# A minibinder against the energy transducer TonB

The target was the energy transducer TonB from Marinilabiliales.

Target sequence: MIRIYILTFLFLFANFANGQIADSTEINMVTFIEEPPLFKGDLKEFIQSKLEYPLNAKKDTVEGTIVISFKIDTLGLTINHKVVKGIREDLNNEALRVAKLIKFNRPALQKGRPIEVEYTVPVVFDLRCLKKCR

Starting binder: EELRLLEFSEDEENARWAAVYERDGERIVVEFEQMAPRILQARLEVGGKTYWLHIRLRRPLERSRGGRLRRRGDAEAVRRLVAQILRRL

This is the structural model for those sequences.
């Protein structure tokens, strides 16, 4: 009994020490994917083409970038959408709506096999683009 | 071994940059886009292979407030990042 506790304590201590040594490391996590998910066309243009500026946000002249993350499943569908950086509810909800329309023509592949990956997109609300960018 | 910078380009408007390095006769190509303060997505070519990278940083990548980072300062920050990526490969 006592020997098990000692080994568990030493293991936990070593892990904490390694974490503190790595505090100067800029990277928390990196995922290496051999073949990325493929979107047919320009993803930024797709997002902008589907985006509808909420009326109250337009009236209030609220602008900015909402950051949405989601997973791309093994069929190329987007799932588990969440707001990583929001501004306010109406803009966040519209960004989420458009992000849920995104479908990739091919999922990510690792060693020829479809895999699920995380993907992050900015959704830009810019009042200057309402007439000129369309 | 140390990464020797051959080429560096920056698209400040789109938060993108690209670099080409040499290390021990090996060419390393990297292209980054900052998706969020702590999220980078990248393409890396090394050892005849190409990788897509999803990168989460411990801290937001800092830029000069009210001004642009000098090209050499940005290049050094990218070089440190690439070195960390290659150690994890």
């Amino acid at each position: 009994m006592i020997r098990i506790y000692i080994l568990t304590f030493l293991f936990l201590f070593a892990n904490f020490a390694n974490g503190q040594i790595a505090d100067s490391t800029e990277i928390n996590m990196v995922t290496f994917i051999e073949e990325p998910p493929l979107f047919k066309g320009d993803l930024k243009e797709f997002i902008q083409s589907k985006l509808e500026y909420p009326l109250n946000a337009k009236k209030d002249t609220v602008e900015g970038t909402i950051v949405i993350s989601f997973k791309i499943d093994t069929l190329g569908l987007t799932i588990n959408h969440k707001v990583v950086k929001g501004i306010r509810e109406d803009l966040n909800n519209e960004a989420l709506r458009v992000a849920k329309l995104i479908k990739f023509n091919r999922p990510a592949l690792q060693k020829g096999r479809p895999i699920e990956v995380e993907y992050t997109v900015p959704v830009v609300f810019d009042l200057r683009c309402l007439k000129k960018c369309r | 071994e140390e990464l020797r910078l051959l080429e560096f380009s920056e698209d400040e408007e789109n938060a993108r940059w690209a670099a080409v390095y040499e290390r021990d006769g090996e060419r390393i190509v990297v292209e980054f886009e900052q998706m969020a303060p702590r999220i980078l997505q990248a393409r890396l070519e090394v050892g005849g292979k190409t990788y897509w990278l999803h990168i989460r940083l411990r801290r937001p990548l800092e830029r000069s407030r009210g001004g642009r980072l000098r090209r050499r300062g940005d290049a050094e920050a990218v070089r440190r990042l690439v070195a960390q990526i290659l150690r994890r490969l």

Every structure and binding effect described here was predicted by computation, not measured.

## The binder's strand 3 and helix

The starting binder served as the first template. A36Q replaced its Ala36, which rested against the target's Val67. With this mutation, predicted binding was greatly reduced. No reliable complex emerged, possibly because a long, polar glutamine fitted poorly beside a hydrophobic valine.

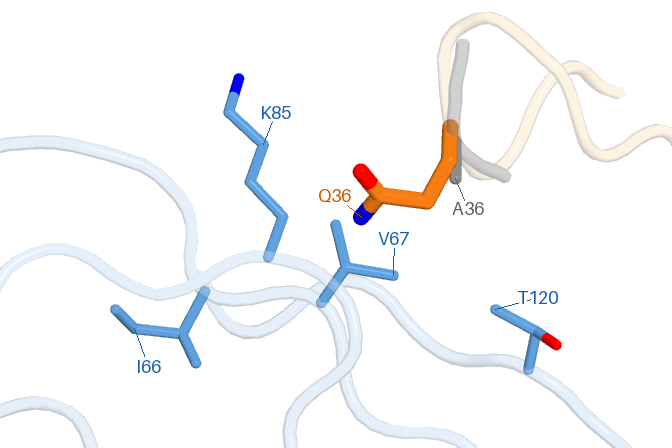
A36Q overlaid on the template's pose near Ile66, Val67, Lys85 and Thr120, with the old side chain gray, the new one orange and target residues blue. Only one of the repeated predictions is pictured each time, with dashes for its possible hydrogen bonds; only those that persist from model to model count as bonds in the text.

R16M and R88Y came together. The binder's Arg16, on strand 2, lay near the like-charged target Lys44, while Arg88, on the helix, hydrogen-bonded to the backbone of Ile27 and touched Ile27, Val30 and Phe32. After these mutations, the binder showed a loss in predicted affinity. It shifted, Met16 found no lasting partner, and Tyr88 kept only Val30 and Phe32. Losing Ile27 may have outweighed any relief from charge repulsion.

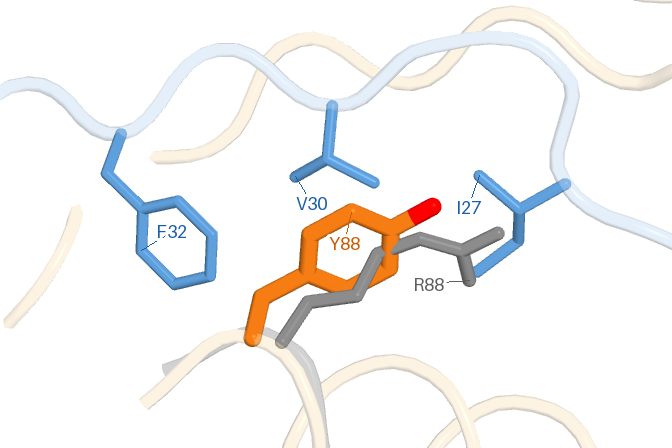
R88Y beside the target's Ile27, Val30 and Phe32, with the template overlaid on the new pose.

## Strand 5 and the target's edge

I55L altered a strand 5 side chain that lay against the target's Ile27 and Val30. Relative to the template, it seemed to disfavor complex formation in the model. Leucine reached the same partners, so the contacts did not explain the loss, although isoleucine's branching generally suits a strand better.

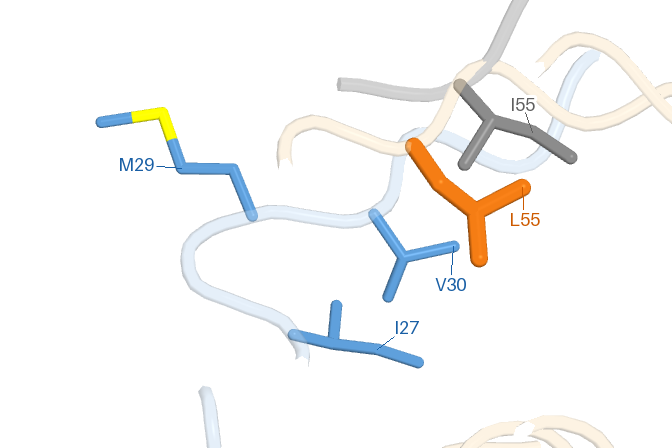
I55L with the target's Ile27, Met29 and Val30.

R56Y replaced the binder's Arg56, which paired backbone to backbone with the target's Asn28 and Met29 and formed a salt bridge with Glu118. Following this mutation, the modelled complex was about equally stable, and the template was kept. Tyr56 preserved the pairing, touched Met29 and Glu118, and hydrogen-bonded to the latter, perhaps making up for the salt bridge.

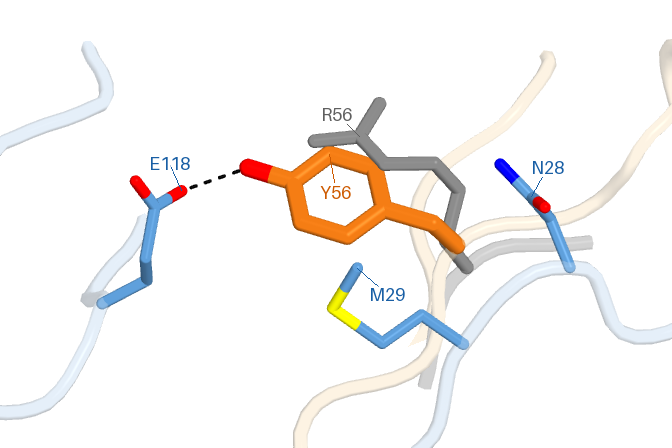
R56Y with the target's Asn28, Met29 and Glu118.

R56M put an uncharged, flexible chain in place of the same arginine. With it, predicted binding was roughly maintained, and the template again stayed. Met56 kept only the backbone pairing, while the binder's Ile39 gained the target's Val84. The arginine's salt bridge thus appeared dispensable in this template.

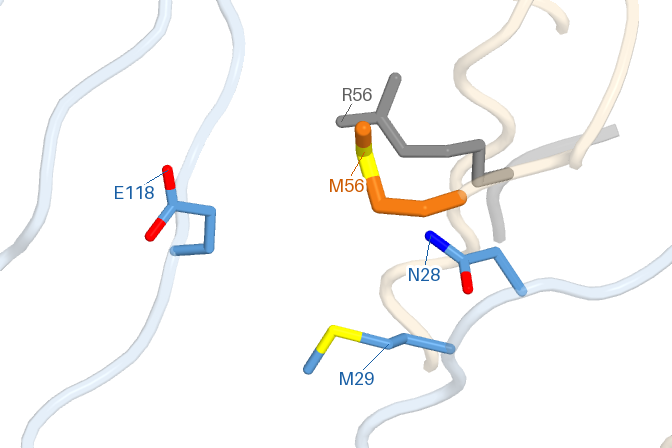
R56M with the target's Asn28, Met29 and Glu118.

## Polar positions on the sheet and helix

R43P was combined with Q84E. The binder's Arg43, on strand 4, had no persistent target contact, whereas Gln84, on the helix, touched Ile27 and hydrogen-bonded to the backbone of Glu26 and Ile27. After these mutations, predicted affinity fell far below the template's, and the binder could not be placed reliably. Proline lacks the backbone NH used in strand pairing, and glutamate would lose glutamine's donor group while bringing negative charge near Glu26. Either could have been responsible.

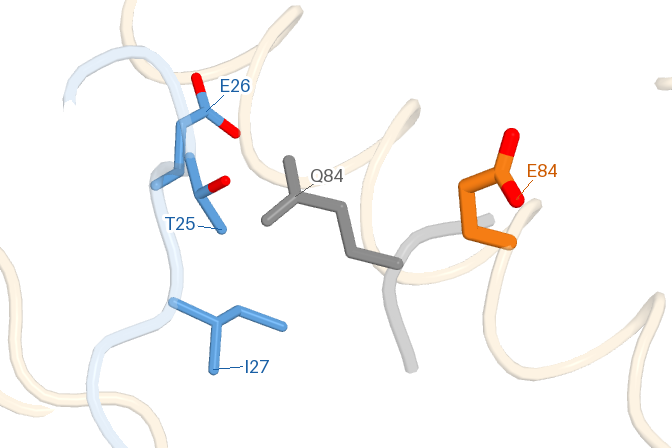
Q84E overlaid on the template's pose near the target's Thr25, Glu26 and Ile27.

E33A shortened the binder's Glu33, a strand 3 residue that formed a salt bridge with the target's Lys44. Relative to the template, it seemed to disfavor the computed complex. Ala33 made no regular target contact, and the binder moved, taking Arg16 away from Lys44 and bringing Ile39 against Val84. The charge pair may have helped hold the template's orientation.

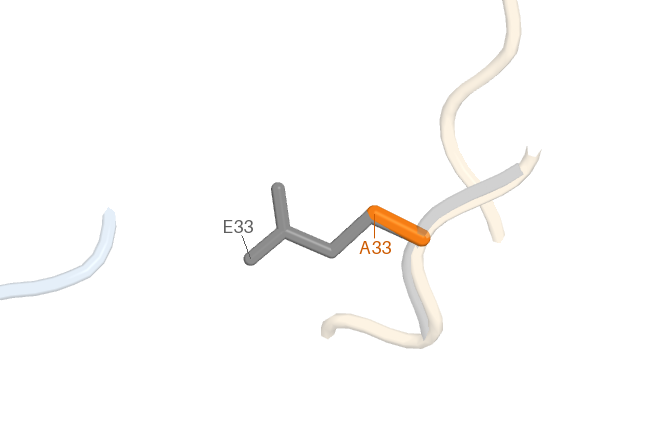
E33A, with the template overlaid on the new pose and no target residue near enough to draw.

E33M exchanged that salt-bridging glutamate for a neutral residue of similar length. Following the mutation, the complex was predicted to be less stable. Met33 likewise found no partner, and the binder shifted again. Together, these mutants suggested that the carboxylate mattered more than side-chain length.

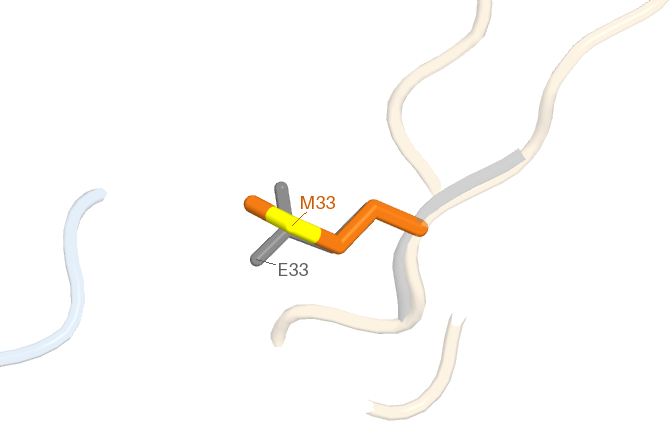
E33M, with the template overlaid on the new pose and no target residue near enough to draw.

## Around the target's Ile27 and Phe32

L53F and L57H changed strand 5, where the binder's Leu53 met the target's Phe32 and Leu57 met Ile27. With both applied, predicted binding was sharply reduced. No dependable arrangement was found. Rigid rings, one of them polar, may have been poor substitutes for leucines on this hydrophobic surface, though their effects could not be separated.

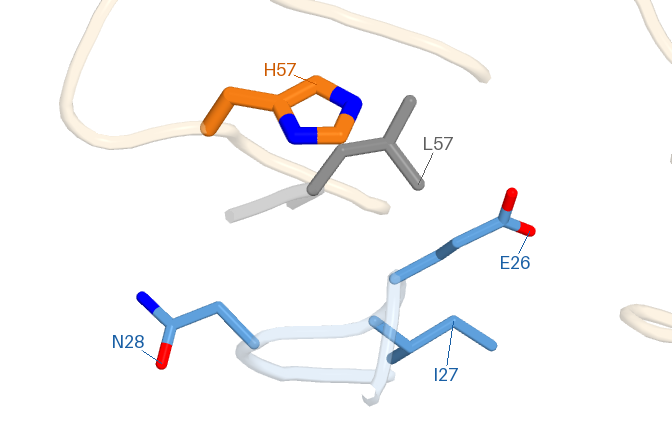
L57H overlaid on the template's pose near the target's Glu26, Ile27 and Asn28.

T50R was paired with I85F. The binder's Thr50, on strand 5, only grazed the target's Ile33 and Glu34, while Ile85, on the helix, sat against Ile27 and Phe32. After these mutations, the binder showed a large loss in computed affinity. Its placement became uncertain. Crowding by the phenylalanine was a plausible cause, but the arginine could not be excluded.

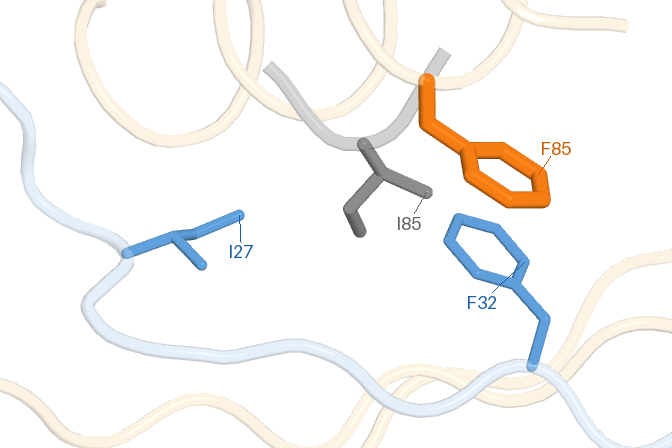
I85F overlaid on the template's pose near the target's Ile27 and Phe32.

R56K and L89Q came together. The binder's Arg56 paired with Asn28 and Met29 and bridged to Glu118, and its terminal Leu89 touched Phe32. Relative to the template, the mutations seemed to favor complex formation in the model, and this mutant became the template. Lys56 kept the pairing and salt bridge and added contact with Met29, while Gln89 still reached Phe32. Elsewhere, Leu53 gained Val30, Gln84 pressed against Glu26, and Arg88 gave up Phe32 but hydrogen-bonded to the backbone of Asn28. A closer fit along the target's edge may have helped, though neither mutation was tested alone.

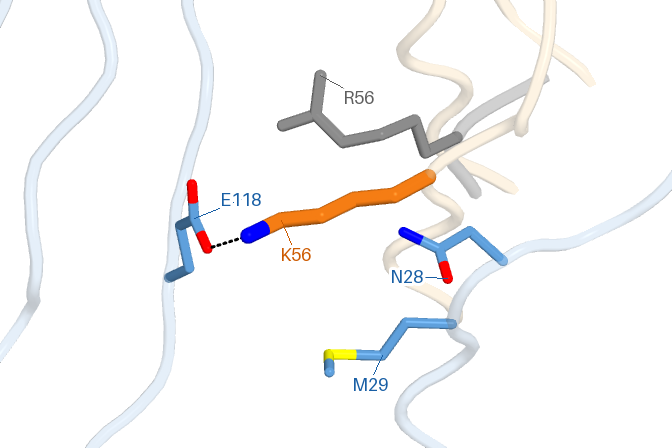
R56K with the target's Asn28, Met29 and Glu118.

L81I and Q84T both altered the helix. The binder's Leu81 touched the target's Ile27, and Gln84 touched Glu26 and Ile27 and hydrogen-bonded to the Ile27 backbone. Following these mutations, the modelled complex was much less stable. Ile81 reached Glu26 and Ile27, but Thr84 kept only a nonbonded contact with Ile27, and both Leu57 and Arg88 lost that residue. Threonine was probably too short for the hydrogen bond, and both new side chains branch close to the backbone, which helices tend to disfavor.

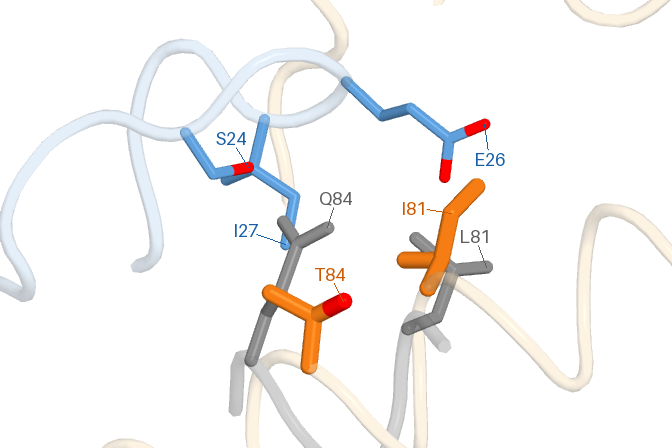
Q84T and L81I near the target's Ser24, Glu26 and Ile27, with the template overlaid on the new pose.

## The binder's strands 4 and 5

Q41E changed the binder's Gln41, on strand 4, which lay against the target's Thr120 and hydrogen-bonded to its backbone. With this mutation, predicted binding was enhanced, and the mutant became the template. Glu41 kept that bond and added one to the threonine's side chain. The binder's Ala36 moved from Val67 to Val84, and Trp52 lost side-chain contact with Ile33 and Tyr119. A carboxylate is a strong acceptor, which likely suited the backbone NH and hydroxyl of Thr120.

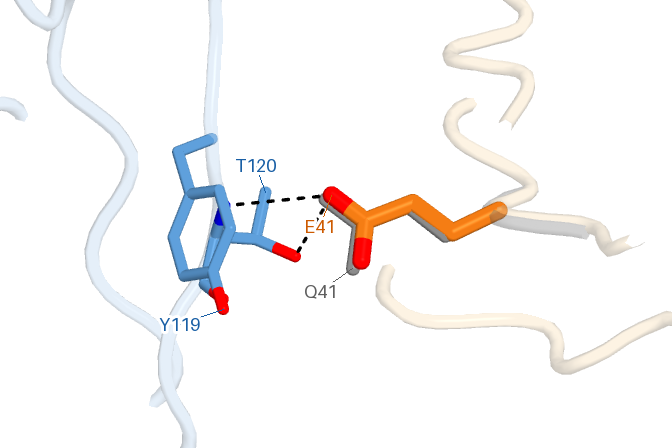
Q41E beside the target's Tyr119 and Thr120, with the template overlaid on the new pose.

E2L was combined with K56F. The binder's Glu2, in a loop, had no lasting target contact, while Lys56 paired with Asn28 and Met29 and bridged to Glu118. After these mutations, predicted affinity fell steeply. Leu2 stayed clear of the target. Phe56 kept the pairing but lost the salt bridge, spreading across Asn28, Met29, Val67, Val84 and Thr120. The binder shifted, Ala36 and Ile39 slid from Val84 toward Pro122, and Glu41 lost its bond to the Thr120 backbone. The ring may have sought hydrophobic partners at the expense of existing contacts, unlike the earlier tyrosine, whose hydroxyl engaged Glu118.

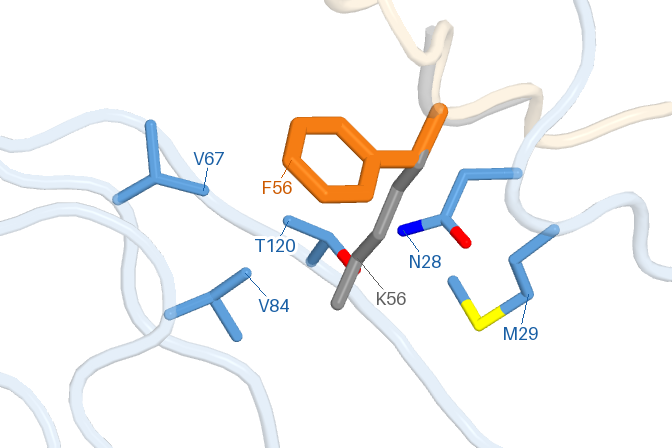
K56F among the target's Asn28, Met29, Val67, Val84 and Thr120, with the template overlaid on the new pose.

I39F accompanied K56H. The binder's Ile39, on strand 4, rested on the target's Val84 and Thr120, and Lys56 made its backbone pairing and Glu118 salt bridge. Relative to the template, these mutations seemed strongly to disfavor the computed complex. No trustworthy structure resulted. Phenylalanine may have been too bulky, or the short, mostly neutral histidine a poor replacement for lysine.

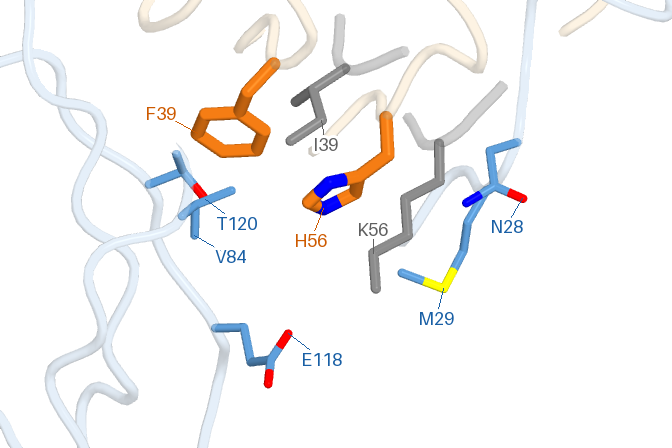
K56H and I39F with the target's Asn28, Met29, Val84, Glu118 and Thr120.

A42G removed the methyl group of the binder's Ala42, a strand 4 residue with no persistent target contact. Following the mutation, the complex was predicted to be more stable, and this mutant became the template. Gly42 made no contact either, but the binder's Leu44 now reached Phe32, and Gln84 regained its hydrogen bond to the Glu26 backbone. The effect was presumably indirect, perhaps letting the binder settle more closely around the target.

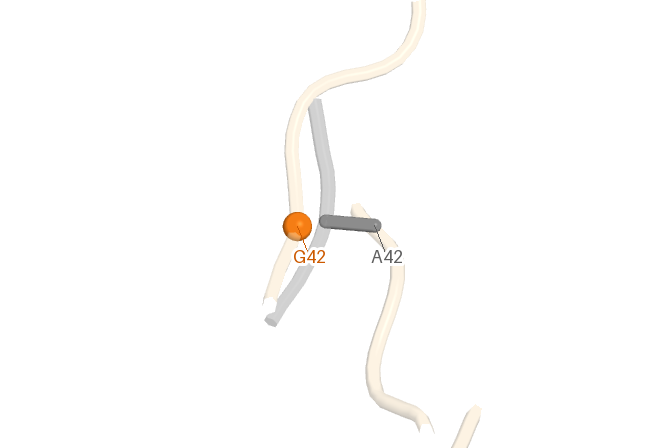
A42G, with no target residue near enough to draw.

K56M replaced the lysine that paired with the target's Asn28 and Met29 and bridged to Glu118. With it applied, predicted binding was reduced. Met56 kept the pairing and touched Met29, but the salt bridge disappeared, the binder shifted, and Gln84 lost its bond to the Glu26 backbone. Since methionine had matched arginine in the starting binder, the value of a charge here apparently depended on the side chain carrying it or on the surrounding template.

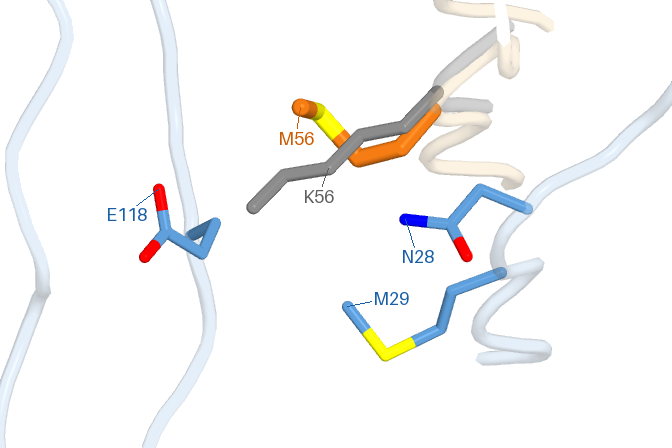
K56M with the target's Asn28, Met29 and Glu118.

## The helix beside the target's loop

L81N put a small polar residue in place of the binder's Leu81, which lay against the target's Ile27. After this mutation, the binder showed a large loss in predicted affinity. Asn81 still touched Ile27, but the binder moved, and Gln84 lost its contact with Ile27 and its bonds to the backbone of Glu26 and Ile27. Leucine's hydrophobic bulk had probably helped hold this loop where Gln84 could reach it.

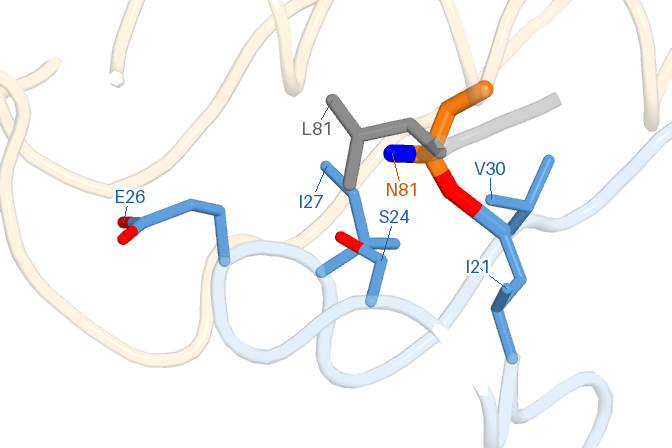
L81N with the target's Ile21, Ser24, Glu26, Ile27 and Val30.

## What TonB wants from a binder

The best design carried Q41E, A42G, R56K and L89Q. It was predicted to bind far better than the starting binder, through a confidently modelled interface.

Best design: EELRLLEFSEDEENARWAAVYERDGERIVVEFEQMAPRILEGRLEVGGKTYWLHIKLRRPLERSRGGRLRRRGDAEAVRRLVAQILRRQ

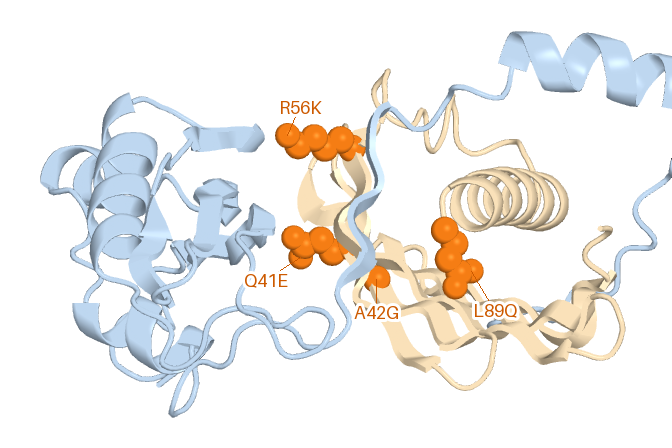
The final complex, with the target pale blue, the binder pale orange and the side chains that differ from the start as orange spheres.

The predictions favored a binder that paired a strand with the target's edge, with binder residues 52, 54, 56 and 58 making backbone hydrogen bonds along the stretch from Ile33 to Glu26. The target's Ile27, Val30 and Phe32 were best covered by mainly aliphatic side chains: Leu44, Leu53, Ile55 and Leu57 from the sheet, and Leu81 and Ile85 from the helix. Even leucine at 55 lowered predicted binding, and asparagine at 81 did so sharply.

Around that core, the predictions favored glutamine at 84 and arginine at 88 to hydrogen-bond to the backbone near Ile27, glutamate at 41 for Thr120, and lysine at 56 for Glu118. Glycine at 42 appeared to help indirectly, while glutamine at 89 was tested only alongside the lysine. Glutamate at 33 was preferred to neutral residues in the starting binder, although its salt bridge was absent from the final interface.

The predictions argued against replacing the small Ala36 with glutamine. They also disfavored mutants with rings at 39, 53, 57 or 85, phenylalanine or histidine at 56, proline at 43, or a replaced Gln84 or Arg88, though each of these came with a second mutation that may have shared the blame.